The target is a desulfoferrodoxin ferrous iron-binding domain-containing protein from Nitrospirota: MNRLSSRESPSALEQKHVPAIKAPDTVQAGAWFDVRINVGFMQEHPSTPEHWITKIKLLIDGSEAAESEFKKGGITSSNTVLSIKLASNARLEAIEHCNLHGTWISDPVDIKVT

The starting binder is a nanobody, numbered sequentially along its chain: QVQLVESGGGLVQAGGSLRLSCAASGRTLSRYTMGWFRQAPGKEREFVAAIERKDGSTYYADSVKGRFTISRDNAKNTVYLQMNSLKPEDTAVYYCAAAPYNLTGYTEEDFDYWGQGTQVTVSS

Predicted complex (target, then binder):
């Protein structure tokens, strides 16, 4: 599994493949909120019939919680929004699979629950 | 909510410098990750620079690294983009953007609030 080696000097491959997470810093316990995941964190990944992001997974405290599968390259985009709720503080990570460039994991995002 | 207004654009010769300003109103900028994007005619809007709200860390697109510097002045509620060694390829409308979210990415979709843009034209 591939990950960002340096946020200050990412390779072109890392810029297009490392997923980015957008989520609130703090959420209320039991309240629904959105987590947006885009591939990649500095440049959008292409989508063609031959080369696309086939899936995006959300991890909560290291466990897979939700998945978006993209079955048709060139038609589906390299992003998703997943609605979740949390009972306590959690660490979010996103995993994506590119059919040509393998599996990539994001840097973590910590969510405070109040 | 927060309103962003860019200024400082104009016409400059290649090799010159410009400083863009992004003044905010309605909200205090210290709680926002701030970014600069640009859009040349016929191209998509692209990331230029960002400064994180949390620790003030800065990040740059490869095409501007070493030439552009993003900074903020929280007392003036303003973000700056110092652009040095300008090239004709830097010609674009420059946009200031803000996000009050926990971010790990710097694409257009990560930012929620946008200014109207200021034109920068670099002549050869």
């Amino acid at each position: 599994m591939n990950r960002l080696s340096s946020r200050e000097s990412p390779s072109a491959l890392e810029q297009k493949h490392v997923p980015a997470i957008k989520a609130p810093d703090t959420v209320q316990a039991g309240a629904w909120f959105d987590v947006r995941i885009n591939v990649g964190f500095m440049q959008e990944h292409p989508s063609t019939p031959e080369h696309w992001i086939t899936k995006i997974k959300l991890l909560i405290d290291g466990s897979e919680a939700a998945e978006s599968e993209f079955k048709k390259g060139g038609i589906t985009s390299s992003n998703t929004v997943l609605s979740i709720k949390l009972a306590s503080n959690a660490r979010l990570e996103a995993i994506e699979h590119c059919n040509l460039h393998g599996t990539w994991i994001s840097d973590p995002v910590d969510i405070k629950v109040t | 909510q927060v309103q962003l207004v860019e200024s400082g654009g104009g016409l400059v010769q290649a090799g010159g410098s410009l400083r863009l300003s992004c003044a905010a109103s309605g909200r205090t900028l210290s709680r926002y990750t701030m970014g600069w994007f640009r859009q040349a005619p016929g191209k998509e809007r692209e990331f230029v620079a960002a400064i994180e709200r949390k620790d003030g860390s800065t990040y740059y697109a490869d095409s501007v690294k070493g030439r552009f510097t993003i900074s903020r002045d929280n007392a003036k509620n303003t973000v700056y983009l110092q652009m040095n060694s300008l090239k004709p390829e830097d010609t674009a409308v420059y946009y200031c953007a803000a996000a009050p979210y926990n971010l790990t990415g710097y694409t257009e979709e990560d930012f929620d609030y946008w200014g109207q843009g200021t034109q920068v034209t670099v002549s050869s």

The site spans the target's loops around Arg7, Asp25 and Phe41 and neighbouring strands, including Ala20 to Lys22. The binder's CDR3 makes most of the contacts, helped by CDR2 and the framework. Structures and outcomes alike are computed, not measured. Each mutant is built on the best design so far, the incumbent, and compared with it.

## Positions 103 and 112

Problem: Is L103F+D112V predicted to improve on the incumbent?

Solution: No, it is a large step backward. Binder Leu103 rests against target Lys22, and binder Asp112 forms a salt bridge with that lysine. The mutant has no reliable pose, and neither replacement can be singled out.

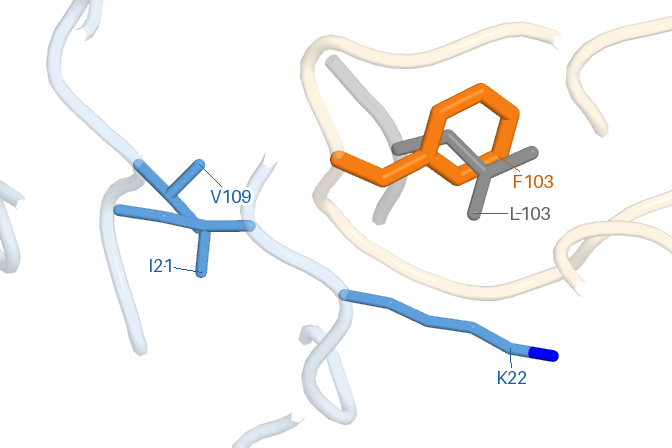
L103F near target Ile21, Lys22 and Val109, with the old side chain gray, the new one orange and the target blue. Dashes in these pictures mark polar contacts in a single prediction; the description keeps to bonds found in a majority of the models.

## Positions 104, 106 and 112

Problem: How does T104I+Y106S+D112N affect predicted affinity?

Solution: It falls sharply. Binder Thr104 hydrogen-bonds to target Arg7 and Ile21, Tyr106 pairs backbones with target Phe41, and Asp112 holds target Lys22. With all three changed, the placement becomes uncertain.

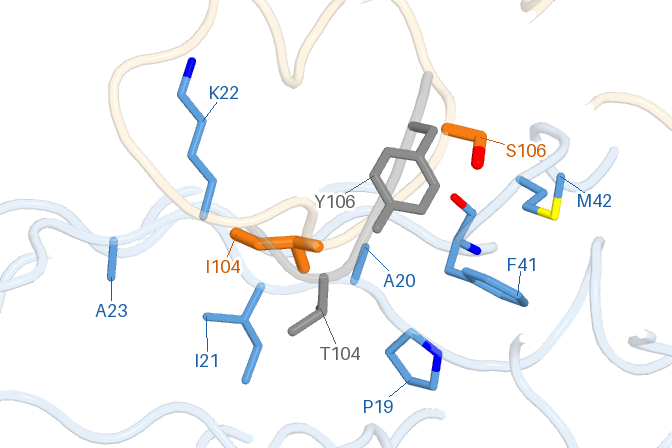
T104I+Y106S, laid onto the incumbent's pose, near target Ile21 and Phe41.

## Positions 101, 110 and 112

Problem: Which way, if any, does Y101Q+D110Q+D112Q move modelled binding?

Solution: It stays about level. Binder Gln101 only grazes the target's Lys22 to Pro24 stretch, where tyrosine packed, and the Lys22 salt bridge disappears. Binder Gln110 gains a hydrogen bond to target Asn38, which may compensate.

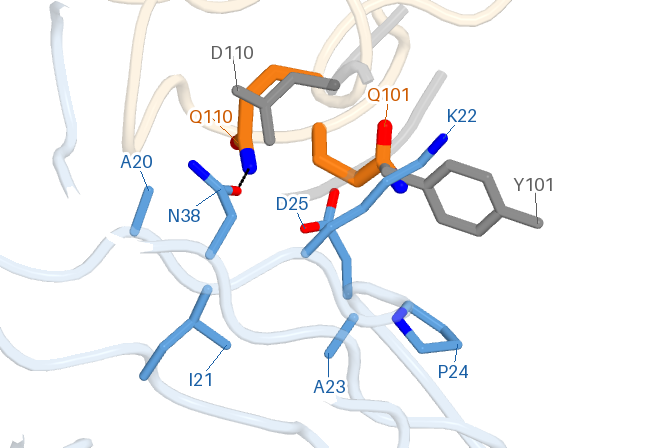
Y101Q+D110Q near target Lys22, Pro24 and Asn38.

## Positions 59, 101 and 112

Problem: Should we expect Y59F+Y101K+D112M to beat the incumbent?

Solution: No, it fares far worse, with no dependable pose. Binder Tyr59, against target Arg7 and Glu8, loses its hydroxyl. The other replacements add positive charge and remove negative charge near target Lys22, possibly causing repulsion.

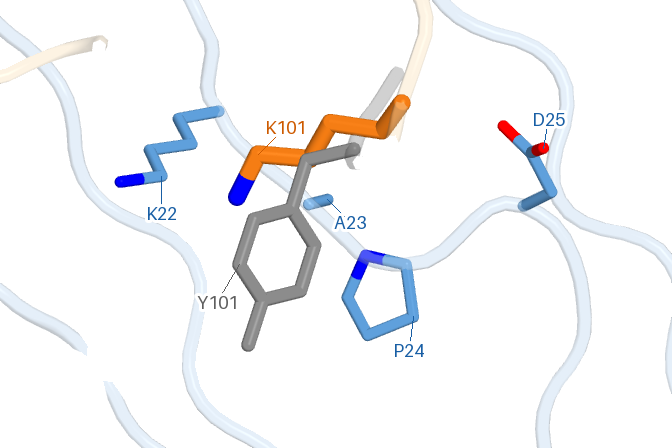
Y101K, laid onto the incumbent's pose, near target Lys22 to Asp25.

## Position 104

Problem: What does T104E do to computed affinity?

Solution: It drops steeply, and the binder finds no convincing placement. Threonine hydrogen-bonds to the target's Ile21 backbone. A longer, charged glutamate probably fits poorly there, especially near target Asp107.

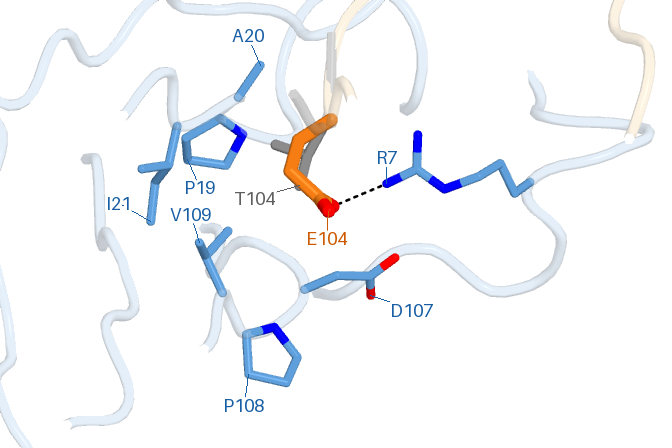
T104E near target Arg7, Ile21 and Asp107.

## Position 104 again

Problem: Where does T104F take predicted binding?

Solution: Downward. The ring reaches target Leu4, Val18, Pro19 and Phe41, among others, and backbone pairing with Ile21 survives. But the second bond to Ile21 and this residue's bond to Arg7 vanish. Extra packing apparently cannot replace a small hydroxyl side chain.

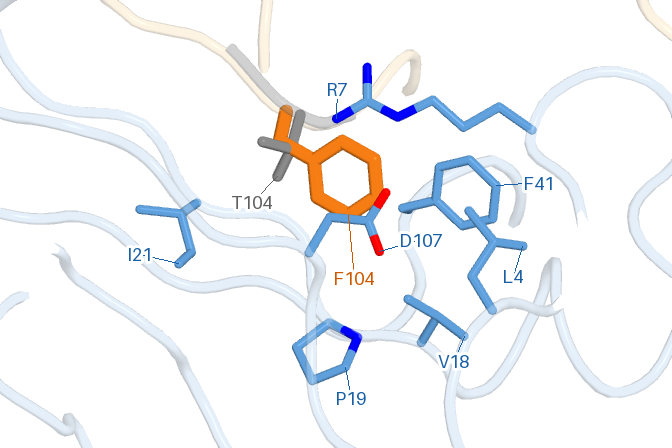
T104F among target Leu4, Val18, Pro19, Ile21 and Phe41.

## Position 109

Problem: Is E109D a predicted improvement?

Solution: No, it is roughly equal. Binder Glu109 sits near the like-charged target Glu44. The shorter aspartate instead forms a salt bridge with target Arg36 and a backbone hydrogen bond to Lys22, attractive contacts that bring no clear gain.

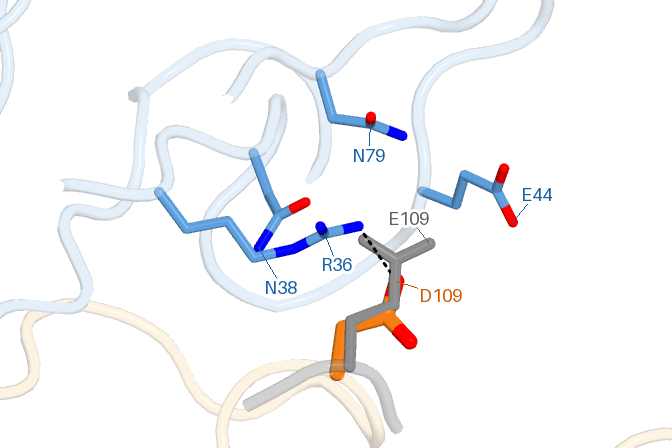
E109D near target Arg36, Asn38 and Glu44.

## Position 100

Problem: How does expected affinity respond to P100D?

Solution: It increases, and this mutant becomes the incumbent. Binder Pro100 has no steady target contact, and aspartate only brings a like charge near target Asp25. The contacts do not explain the gain; removing proline may let CDR3 settle differently.

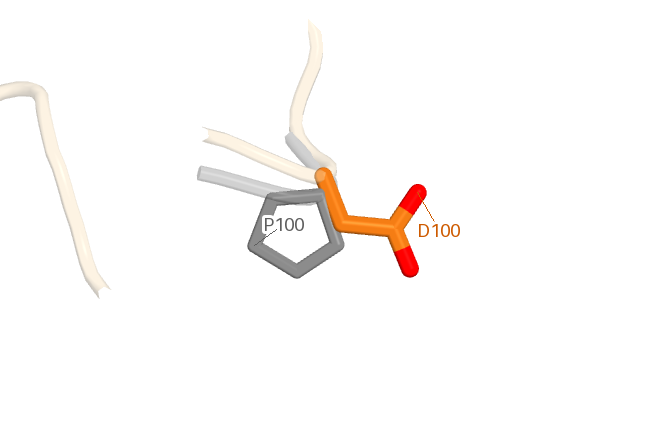
P100D, with no target residue close enough to be drawn.

## Position 101

Problem: In what direction does Y101L shift modelled binding?

Solution: Downward. Leucine packs against target Lys22, Ala23 and Pro24 just as tyrosine does, and binder Asp110 even gains a bond to target Asn38. The contacts leave the loss unexplained.

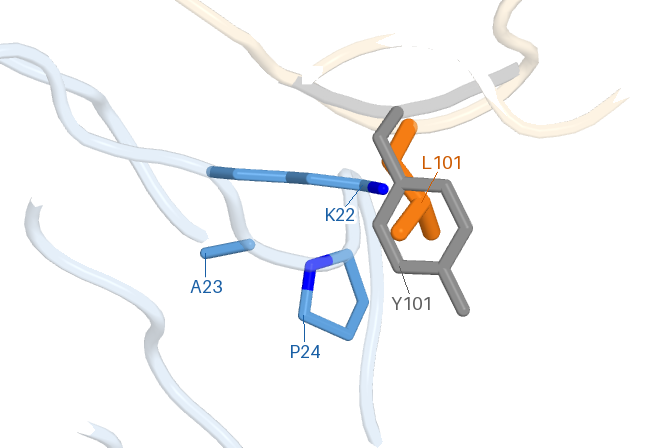
Y101L against target Lys22, Ala23 and Pro24.

## Position 106

Problem: Is Y106N expected to outdo the incumbent?

Solution: No, it is far behind. Asparagine keeps the backbone bond with target Phe41 but loses tyrosine's packing there and its hydrogen bond to target Arg7. Binder Asp62 also releases target Gln15. The aromatic side chain seems to help seat the binder.

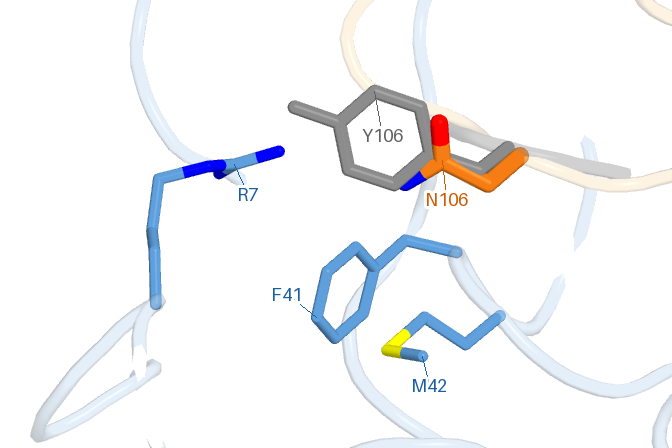
Y106N near target Arg7, Phe41 and Met42.

## Positions 53 and 102

Problem: What is the predicted effect of R53H+N102D on affinity?

Solution: A large decrease, with no trustworthy pose. Binder Arg53 forms a salt bridge with target Asp25, while Asn102 touches Asp25 and bonds to the target's Asp110 backbone. Losing a positive charge and adding a negative one probably suits this acidic patch badly.

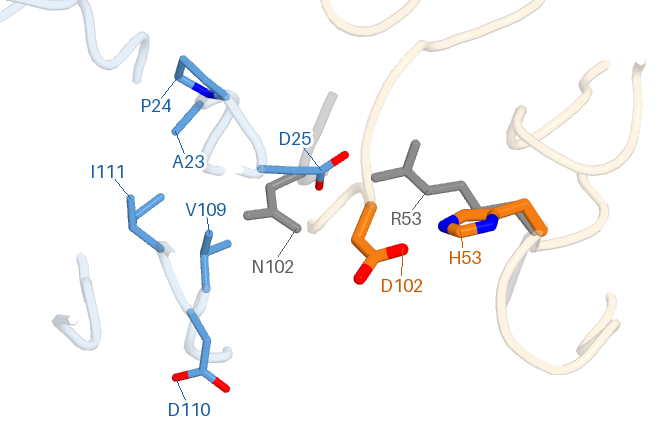
R53H+N102D, laid onto the incumbent's pose, near target Asp25 and Asp110.

## Positions 103 and 105

Problem: Which way does L103F+G105H push computed binding?

Solution: Far downward, leaving the pose unresolved. Binder Leu103 lies on target Lys22, and Gly105 skims target Ala20 and Phe41. Two new rings may crowd this close approach.

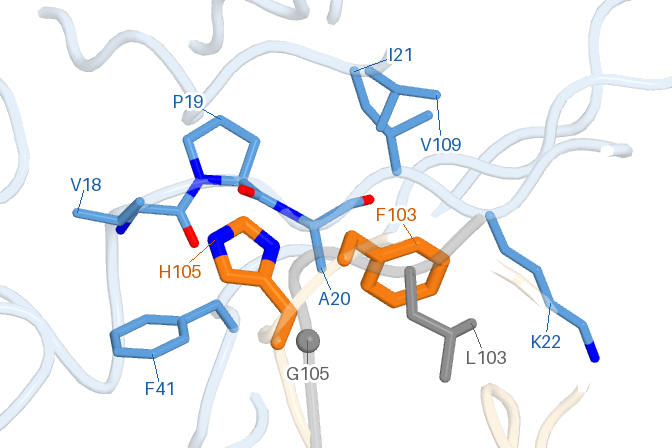
L103F+G105H, laid onto the incumbent's pose, near target Ala20, Lys22 and Phe41.

## Positions 104 and 110

Problem: Does T104S+D110N improve on the incumbent in the prediction?

Solution: Yes, and both replacements carry forward. Serine preserves threonine's hydrogen bonds to target Arg7 and Ile21. Binder Asp110 only brushes target Asn38, whereas Asn110 hydrogen-bonds to it, as does binder Thr107 now. These bonds may explain the gain, though neither replacement is tested alone.

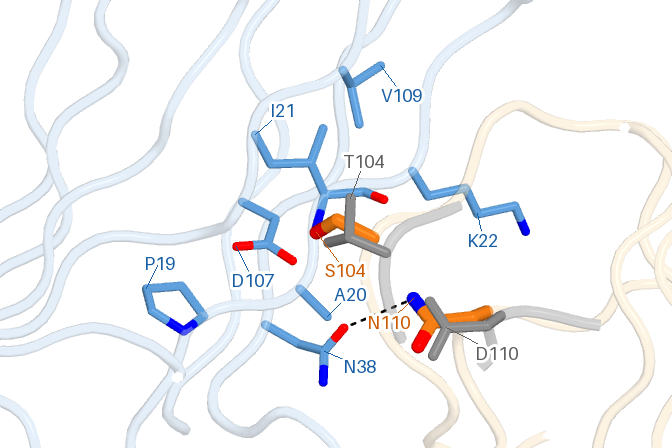
T104S+D110N near target Ile21, Lys22 and Asn38.

## Positions 106, 107 and 109

Problem: What happens to modelled affinity with Y106Q+T107S+E109F?

Solution: It decreases greatly. Binder Gln106 loses tyrosine's packing on target Phe41 and its bond to Arg7. Ser107 trades threonine's contacts with target Asn38, Met42 and Gln43 for a backbone bond to Phe41. Phe109 settles against target Asn38 and Glu44, apparently without making up the difference.

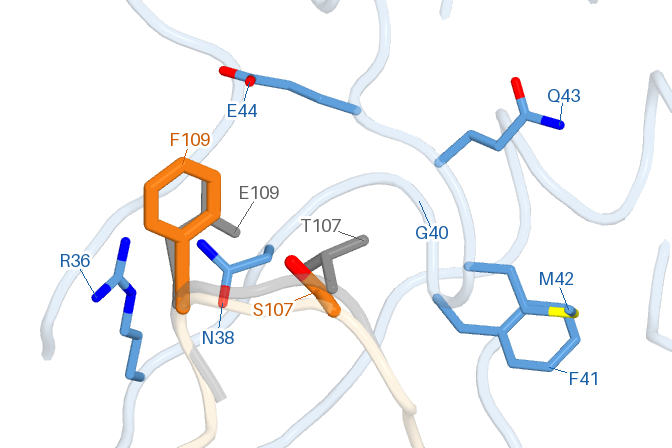
T107S+E109F near target Asn38, Phe41, Met42 and Glu44.

## Positions 102, 106 and 112

Problem: Where does N102L+Y106M+D112A send predicted binding?

Solution: Steeply downward, despite new CDR2 salt bridges. Binder Leu102 loses the bond to the target's Asp110 backbone, Ala112 lets go of target Lys22, and Met106 keeps only the backbone bond with target Phe41. Losing Tyr106 is a likely contributor, given Y106N.

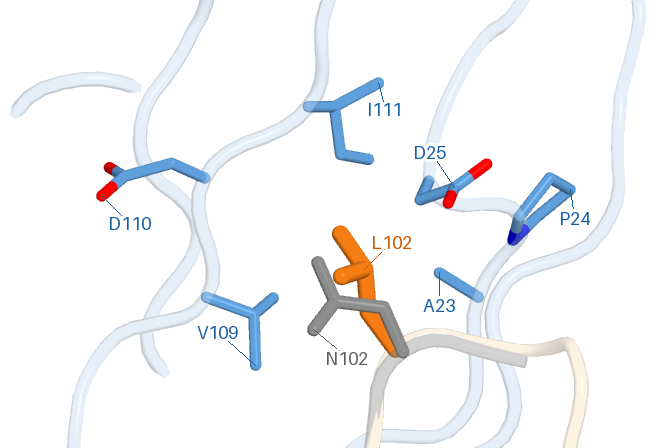
N102L near target Pro24, Asp25, Val109 and Asp110.

## Positions 52, 103 and 104

Problem: Is E52N+L103M+S104T predicted to be an advance?

Solution: Yes, and it becomes the incumbent. Binder position 52 gives up a faint contact with target Arg7, Met103 packs on target Lys22 as leucine did, and the restored Thr104 retains both bonds to target Ile21. Binder Tyr59 now bonds to target Arg7 and packs on Phe41 and Met42, though other bonds to Arg7 and Asn38 lapse. No single replacement can take the credit.

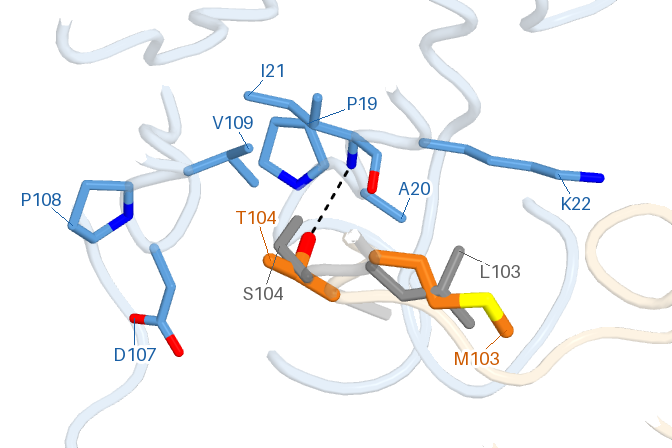
L103M+S104T near target Ile21, Lys22 and Asp107.

## Positions 101 and 102

Problem: How does Y101Q+N102I change expected affinity?

Solution: Not discernibly, so the incumbent stays. Binder Gln101 covers target Lys22 to Pro24 as tyrosine does. Ile102 keeps the backbone bond with target Ala23 and the packing on Asp25 and Val109, but drops the bond to the target's Asp110 backbone, which appears dispensable here.

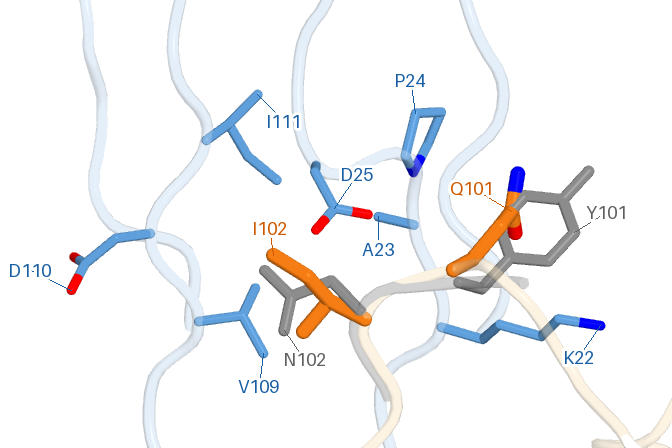
Y101Q+N102I near target Lys22 to Asp25, Val109 and Asp110.

## What the target wants

The best design carries E52N+P100D+L103M+D110N and is predicted to bind far better than the start, with a confidently modelled interface: QVQLVESGGGLVQAGGSLRLSCAASGRTLSRYTMGWFRQAPGKEREFVAAINRKDGSTYYADSVKGRFTISRDNAKNTVYLQMNSLKPEDTAVYYCAAADYNMTGYTEENFDYWGQGTQVTVSS

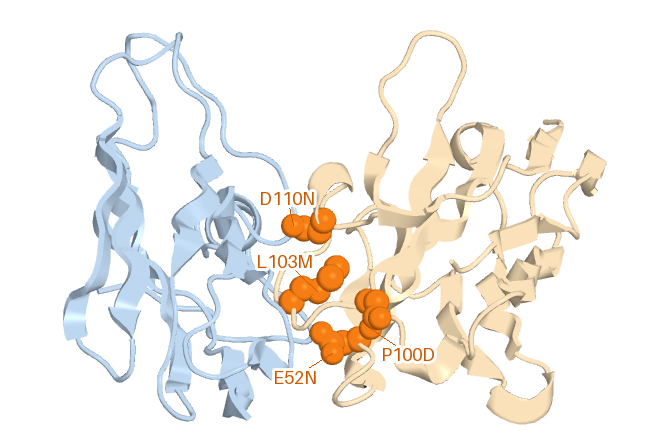
The final complex, with the target pale blue, the binder pale orange and side chains that differ from the start as orange spheres.

The predictions favor a CDR3 whose backbone pairs with target Ala23, Ile21 and Phe41 through binder positions 102, 104 and 106. Position 104 suits a small hydroxyl side chain, threonine or serine, and 106 suits tyrosine: every mutant replacing it falls far behind.

Elsewhere in the binder, they favor aspartate over proline at 100. With less certainty, they support an amide at 110 facing target Asn38, leucine or methionine at 103 against target Lys22, Arg53 paired with target Asp25, and Tyr59 beside target Arg7. There is latitude for glutamine at 101, isoleucine at 102 and glutamine at 112, each seen only in combination, and for aspartate at 109.

The predictions argue against bulk or negative charge at 104 and leucine at 101. Rings at 103 and 105, lysine at 101 and aspartate at 102 are also suspect, though none is tested alone.